# Mutating a nanobody against a DUF4288 protein

The starting design is a 124-residue nanobody modelled against a DUF4288 domain-containing protein from Rhodospirillales. Every structure, and every gain or loss in binding, is a computational estimate.

Target: MTEFEVAVYNADVRACVADQRRHRDLSDDWADIHYIEIEADSEAQALDKAQRRYPDRRGYVIEAVTEVRAD

Starting nanobody: QVQLQESGGGLVQAGGSLRLSCAASGRDPSINAMGWFRQAPGKEREFVAAIFRKSGRTYDADSVKGRFAISRDNAKNTVYLQMNSLKPEDTAVYYCAAAPYISKGSGSLENAYWGQGTQVTVSS

Predicted complex (target, then binder):
């Protein structure tokens, strides 16, 4: 298994911040990219795991999935 | 539950160096990131540097590029911030944080553990 960097933000929060409103459930910082690290056997598996944790139906957008090389 | 203990702060002349340490104790399986934020008087807390414990991948704020380096020792559950070429504008309270993710654009992190802070003062 390999570590993958996932870049994710929340588009609903980003829209709220642009309109000077607060998101109902999430803080304003979710308008910015968050990096998480997911262990997976492939990019496709990493994306699948990321989508389960940060589902698009809740406003999350996975912007990138990148394999992380040790060193 | 994770507890963070910072050390290594102090007074140093401009151009000097300091190394900060942050030892983590306790467990939270969701925590893979550790890093440093700083807050100067009258300013908002800002991101400095962070590292993922598993991969060792690092992230730095532009303001510290080439001068600060974050590293880890997983056997000791400790992260280090090597601060070189220090400037008076680096004067701040430095906070260690542990979190499930890294975010460079914010002075706060949801679901993060925070240390008490350590003062770094750089005299001209």
């Amino acid at each position: 298994m390999t570590e993958f960097e996932v870049a994710v933000y929340n588009a609903d929060v980003r829209a709220c911040v642009a309109d000077q409103r607060r998101h109902r459930d999430l803080s304003d910082d979710w308008a910015d990219i968050h990096y998480i690290e997911i262990e997976a056997d492939s990019e496709a598996q990493a994306l699948d795991k990321a989508q389960r944790r940060y589902p698009d139906r809740r406003g999350y957008v996975i912007e990138a999935v990148t394999e992380v090389r040790a060193d | 539950q994770v507890q963070l203990q910072e050390s290594g702060g102090g007074l140093v002349q401009a151009g000097g160096s300091l190394r900060l340490s942050c030892a983590a104790s306790g467990r939270d399986p969701s925590i893979n990131a550790m890093g440093w934020f700083r807050q100067a008087p009258g300013k908002e807390r800002e991101f400095v540097a962070a590292i993922f414990r598993k991969s060792g991948r690092t992230y730095d704020a532009d303001s510290v590029k080439g001068r600060f380096a974050i590293s880890r020792d997983n056997a000791k559950n400790t992260v280090y911030l090597q601060m070189n070429s220090l400037k008076p504008e680096d004067t701040a309270v430095y906070y260690c944080a542990a979190a499930p993710y890294i975010s460079k654009g914010s002075g706060s992190l949801e679901n993060a553990y925070w240390g008490q802070g350590t003062q770094v003062t750089v005299s001209s």

Numbering is sequential along each chain, not by an antibody scheme.

The nanobody's CDR2 lies across the target's strands, with Phe52 on Tyr35, Ile36 and Glu37, and Arg57 and Tyr59 reaching Glu5. CDR1's Asn32 hydrogen-bonds to target Glu37. In CDR3, Ile102 pairs backbones with target Tyr35, while Glu110 meets target Ser27.

## Tyr59→Asn/Tyr101→Ile

Tyr59 hydrogen-bonds to target Glu5 and rests on Tyr35; Tyr101 lies against target His34. Carrying both mutations, the binder is predicted to bind far worse than the starting design. No reliable pose emerges. Asparagine may be too short to replace Tyr59, though either change could be responsible.

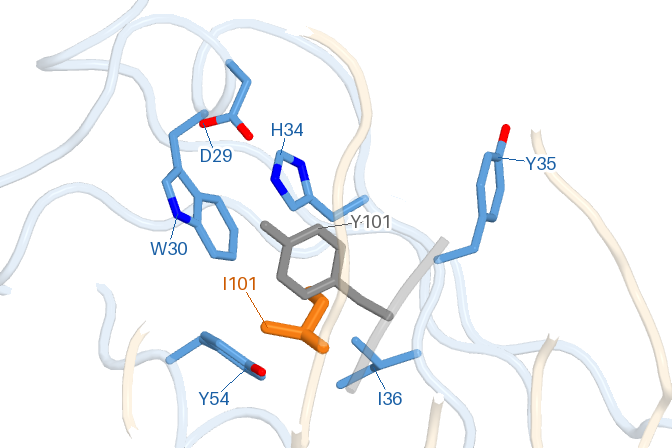
Tyr101→Ile near target Trp30, His34 and Ile36, with the old side chain gray, the new one orange and target residues blue. Each close-up shows one of several predicted models, with close polar atoms joined by dashes; only those that persist from model to model count as bonds in the text.

## Arg57→Pro/Tyr59→Phe/Pro100→Leu/Ile102→Leu

Arg57 and Tyr59 hold target Glu5 by a salt bridge and a hydrogen bond, Pro100 grazes Ile36, and Ile102 pairs with Tyr35. Predicted binding deteriorates sharply, and placement becomes uncertain. Neither proline nor phenylalanine can donate a side-chain hydrogen bond to Glu5, one plausible cause.

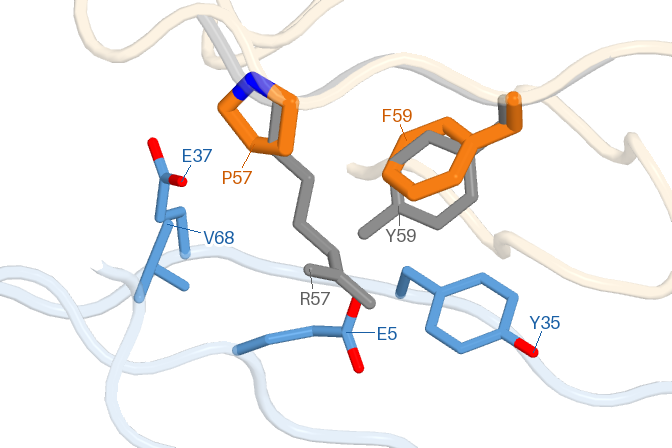
Arg57→Pro/Tyr59→Phe overlaid beside target Glu5, Tyr35 and Val68.

## Lys54→His

Lys54 rests against target Glu3. For this mutant, the computed affinity declines. Histidine keeps that contact, but binder Asn32 loses its hydrogen bond to Glu37. A mostly neutral ring may suit this acidic patch less well than lysine.

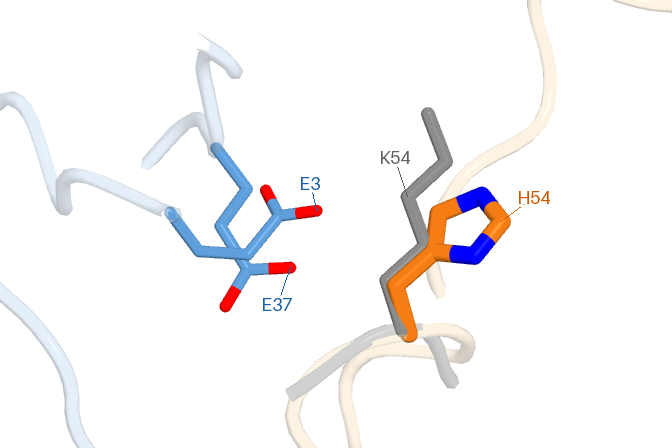
Lys54→His with target Glu3 and Glu37.

## Ser55→Val/Tyr101→His/Ile102→Ser/Glu110→Asn

Ser55 hydrogen-bonds to target Glu37, Tyr101 and Ile102 meet His34 and Tyr35, and Glu110 bonds to Ser27. The mutant's affinity appears far lower than the running best's in the model, with no dependable pose. Valine lacks the hydroxyl that bonds to Glu37, but its effect cannot be separated from the others.

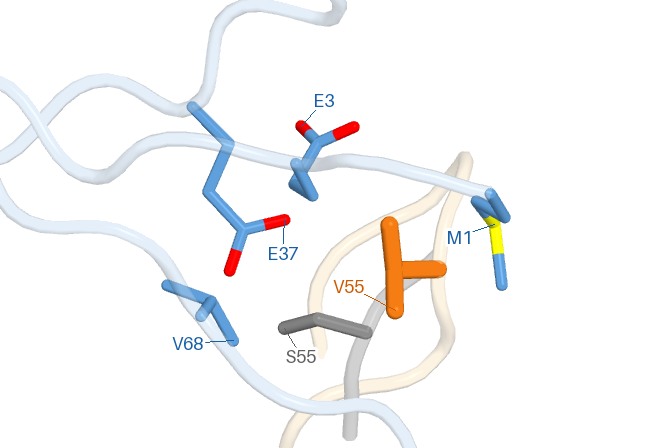
Ser55→Val near target Glu3, Glu37 and Val68.

## Ser55→Tyr/Pro100→Ala

Ser55 touches target Val68 as well as Glu37, and Pro100 skims Ile36. With these mutations, the binder is expected to bind worse than the running best. Tyr55 lies on target Glu3 and Ala70, while Ala100 stays marginal. Both Ser55 and Asn32 bonds to Glu37 vanish, suggesting that the added packing is a poor trade.

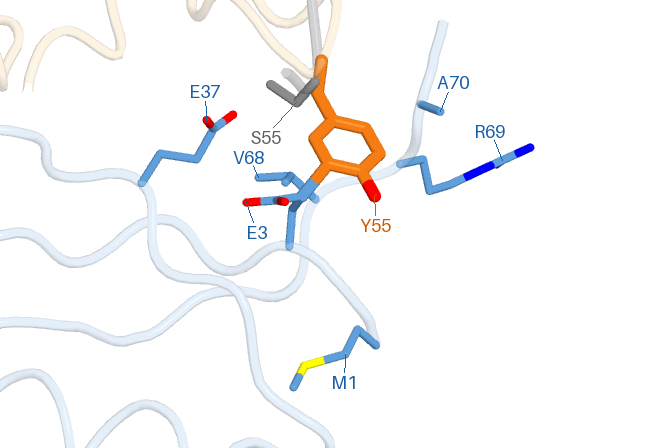
Ser55→Tyr among target Glu3, Glu37, Val68 and Ala70.

## Phe52→Arg/Ser108→Tyr

Phe52 covers target Tyr35, Ile36 and Glu37; Ser108 only brushes Asp29. Modelled binding deteriorates greatly, leaving no trustworthy pose. Although the target is acidic, a flexible, charged arginine may be a poor substitute for a flat hydrophobic ring here.

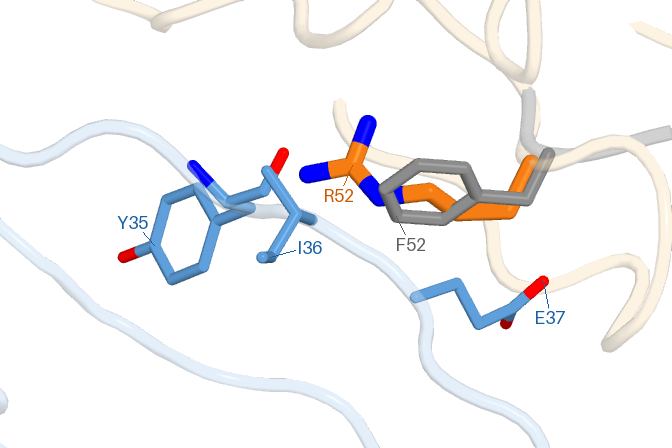
Phe52→Arg overlaid on target Tyr35, Ile36 and Glu37.

## Gly105→Ala/Leu109→Arg

Gly105 and Leu109 make glancing contact with target Asp32 and Asp29, respectively. For this mutant, predicted affinity improves. Ala105 settles against Asp32, and Ser108 gains a backbone hydrogen bond to Asp29, though Glu110 loses a bond to Ser27. Arg109 remains at the edge of Asp29. Alanine may steady the loop while arginine complements the acidic surface. Both mutations carry forward.

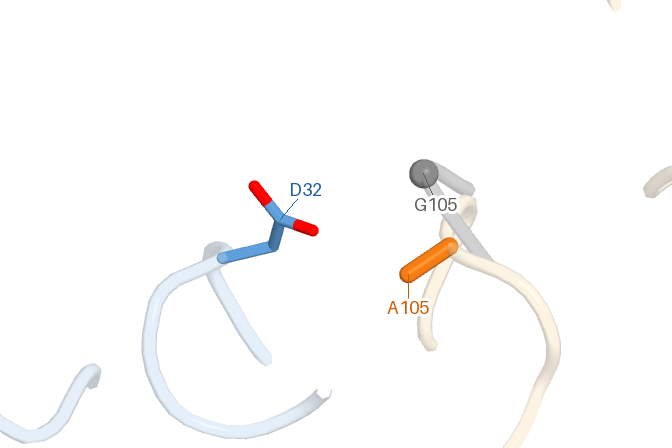
Gly105→Ala beside target Asp32.

## Tyr101→Thr/Ser106→Arg/Ser108→Glu/Glu110→His

Tyr101 leans on target His34, Ser106 grazes Asp29, Ser108 has its backbone bond to Asp29, and Glu110 now scarcely reaches Ser27. Compared with the running best, the mutant's computed affinity is higher.

Thr101 hydrogen-bonds to target His34 and fits against Trp30 and Ile36. Arg106 forms a salt bridge with Asp32, and Glu108 bonds to the backbone of Asp28 and Asp29 despite their like charge. His110 lies against Leu26, Ser27 and Trp30, hydrogen-bonding to Ser27. Binder Ser103 also gains a bond to the Ile33 backbone, and Arg109 a salt bridge to Asp29. Closer fit and better charge matching probably both contribute, with no mutation isolated. All four are kept.

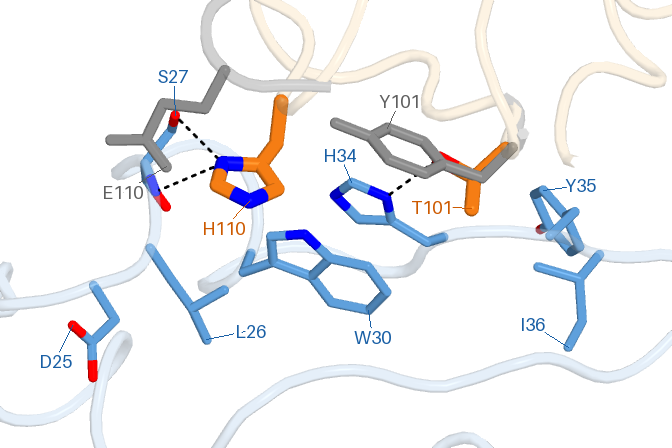
Glu110→His/Tyr101→Thr overlaid near target Leu26, Ser27, Trp30, His34 and Ile36.

## Ser55→Asn/Ser103→Leu/Ala105→Arg/His110→Phe

Ser55, Ser103 and His110 hydrogen-bond to target Glu37, Ile33 and Ser27, respectively, and Ala105 sits against Asp32. Carrying these mutations, the binder is predicted to bind much worse and cannot be placed with confidence. Leucine and phenylalanine remove polar groups, and arginine may crowd the space alanine occupies.

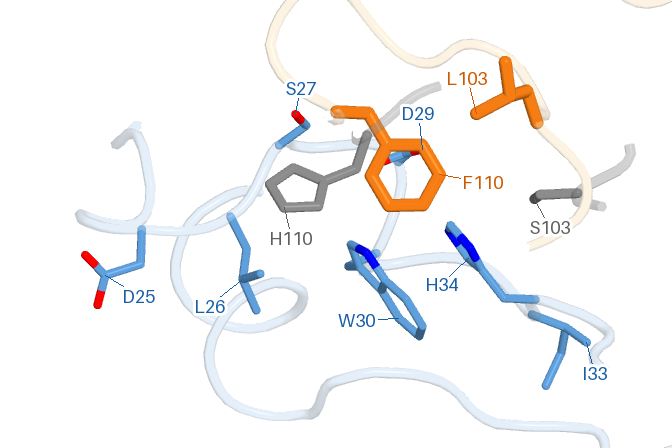
His110→Phe/Ser103→Leu overlaid near target Ser27, Trp30, Ile33 and His34.

## Ala99→Leu

Ala99, in CDR3, has no persistent contact with the target. After this mutation, predicted binding improves. Leu99 also stays clear, but Ala105 and Arg109 now press on target Asp29. Meanwhile, Thr101 leaves Trp30, and Arg106 loses contacts with Asp28 and Asp29. These exchanges do not clearly explain the gain; leucine may support the loop from within. It joins the running best.

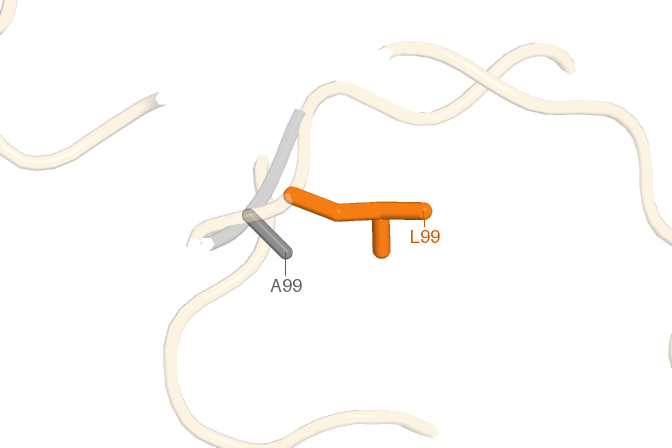
Ala99→Leu, with no target residue near enough to draw.

## Phe52→Arg/Glu108→Phe/Arg109→Ala/His110→Lys

Phe52 spans target Tyr35 to Glu37, Glu108 now only grazes Asp29, Arg109 rests on Asp29, and His110 on Ser27. For this mutant, modelled affinity falls steeply, with no credible pose. Both mutants containing Arg52 thus fare badly, though neither tests it alone.

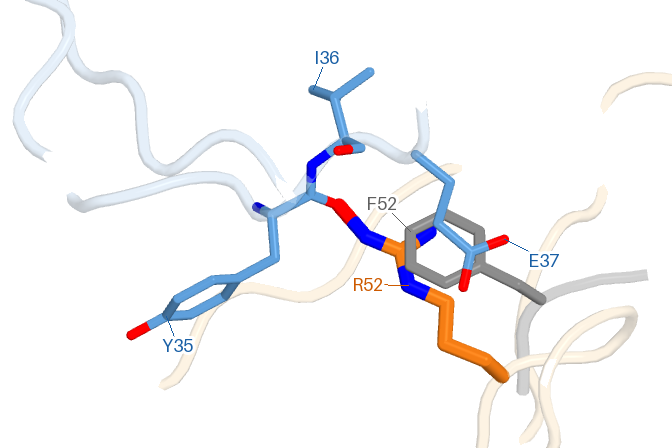
Phe52→Arg beside target Tyr35, Ile36 and Glu37.

## Lys54→Thr/Thr101→Phe/Ser103→Ala/Arg109→Lys

Lys54 skims target Glu3 and Glu39, Thr101 and Ser103 hydrogen-bond to His34 and Ile33, and Arg109 contacts Asp29. The mutant's predicted affinity is far below the running best's, and its pose is unresolved. Removing the hydroxyls at 101 and 103 may loosen CDR3's hold on the target.

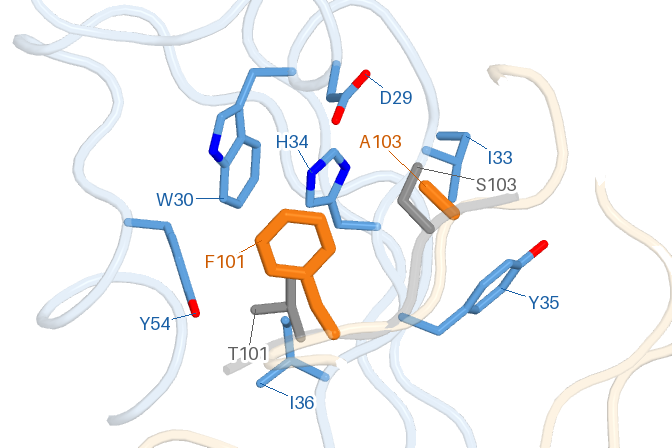
Thr101→Phe/Ser103→Ala near target Ile33, His34 and Ile36.

## Arg109→Pro

Arg109 lies against target Asp29. With this mutation alone, the binder is expected to bind far worse. Pro109 hardly reaches Asp29. It removes a complementary charge and also restricts the backbone, which may matter because the starting design still docks with an uncharged leucine here.

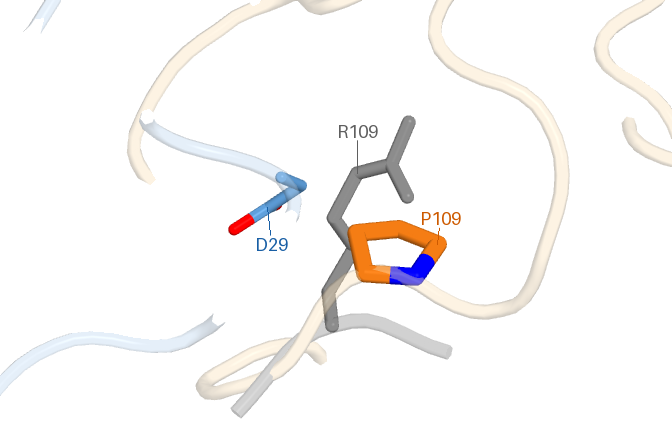
Arg109→Pro next to target Asp29.

## Arg57→Ser/Tyr59→Ser/Ile102→Leu/Glu108→Pro

Arg57 and Tyr59 grip target Glu5, Ile102 pairs with Tyr35, and Glu108 brushes Asp29. Computed binding deteriorates heavily. Neither serine engages Glu5, while Leu102 preserves the backbone pairing and Pro108 stays peripheral. Binder Asn32 and Thr101 gain contacts, but Ser103 loses its bond to target Ile33 and Ala105 leaves Asp29. Releasing Glu5 is a likely contributor.

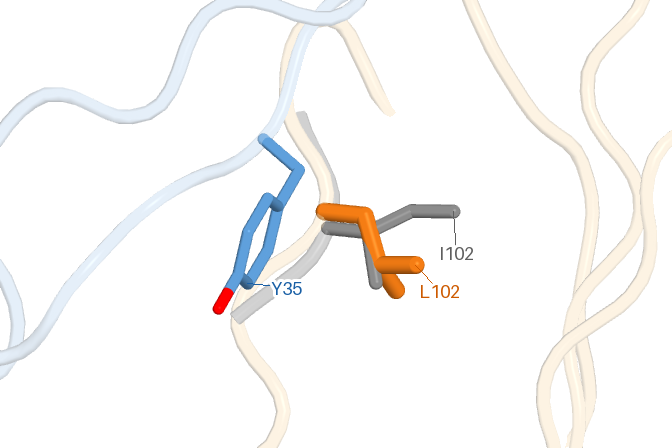
Ile102→Leu alongside target Tyr35.

## Phe52→Trp/Thr101→Ser

Phe52 sits on target Tyr35, Ile36 and Glu37, and Thr101 on His34 and Ile36. For this mutant, predicted affinity drops sharply, and no convincing pose is found. Both changes look conservative, yet tryptophan may be too large, and serine lacks threonine's methyl group for packing.

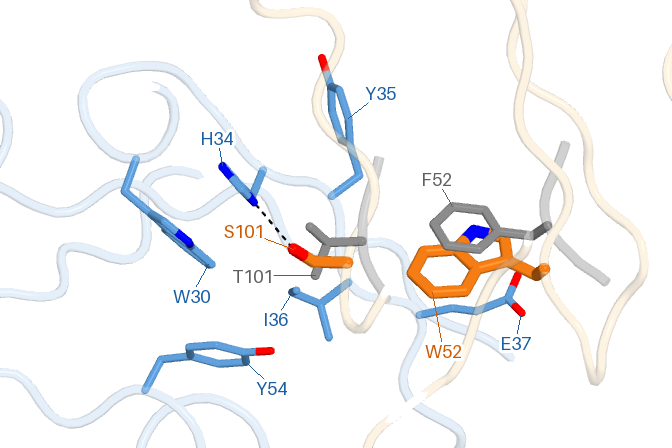
Thr101→Ser/Phe52→Trp near target His34, Tyr35, Ile36 and Glu37.

## Phe52→Tyr

Phe52 presents a nonpolar ring to target Tyr35, Ile36 and Glu37. The mutant's modelled affinity is lower than the running best's. Tyr52 adds a hydrogen bond to the Tyr35 backbone, and Arg109 regains its salt bridge to Asp29. However, Tyr52 no longer packs against Ile36, nor Thr101 against His34. Accommodating the hydroxyl seems to cost more than the new bonds return.

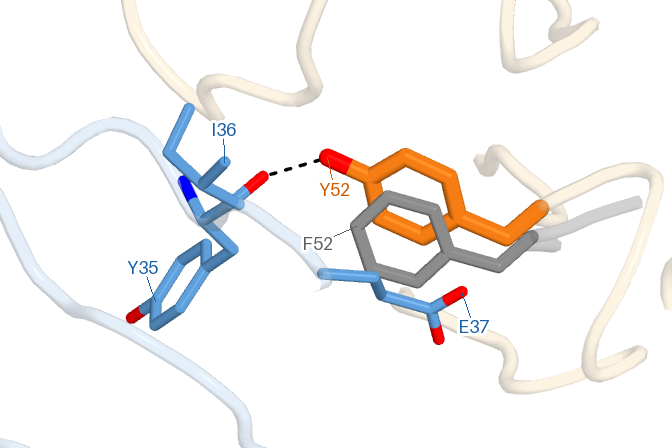
Phe52→Tyr against target Tyr35, Ile36 and Glu37.

## The overall best design

The best design carries Ala99→Leu/Tyr101→Thr/Gly105→Ala/Ser106→Arg/Ser108→Glu/Leu109→Arg/Glu110→His, all in CDR3. It is predicted to bind far better than the starting design, with a confidently modelled interface.

Best nanobody: QVQLQESGGGLVQAGGSLRLSCAASGRDPSINAMGWFRQAPGKEREFVAAIFRKSGRTYDADSVKGRFAISRDNAKNTVYLQMNSLKPEDTAVYYCAALPTISKARGERHNAYWGQGTQVTVSS

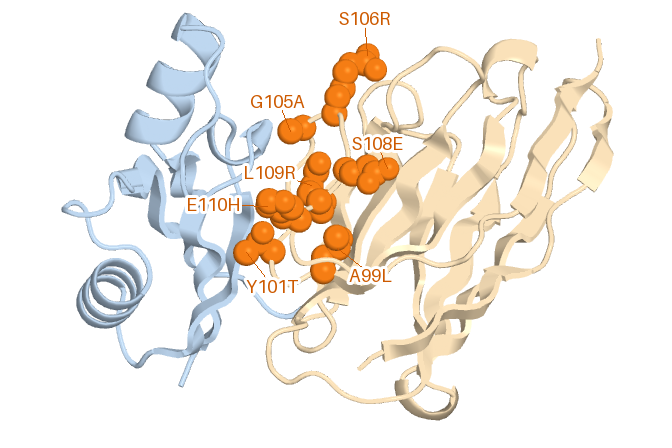
The whole complex, with the target pale blue, the binder pale orange and side chains that differ from the start as orange spheres.

## What this target wants

Against the target's strands, the predictions favor phenylalanine at binder position 52, a small hydrogen-bond donor at 55 for Glu37, and the long side chains of Arg57 and Tyr59 for Glu5. Lysine is preferred to histidine at 54.

In CDR3, they favor the compact hydroxyl side chains of Thr101 and Ser103 around target Ile33 and His34, with the backbone of 102 paired to Tyr35. Small Ala105 and positive Arg109 suit the aspartates, His110 meets Ser27, and leucine helps at 99 without steady target contact.

The clearest things to avoid, each predicted to weaken binding on its own, are proline at 109, tyrosine at 52 and histidine at 54. Combined mutations also argue, less directly, against arginine or tryptophan at 52 and against giving up the polar contacts with target Glu5 and Glu37.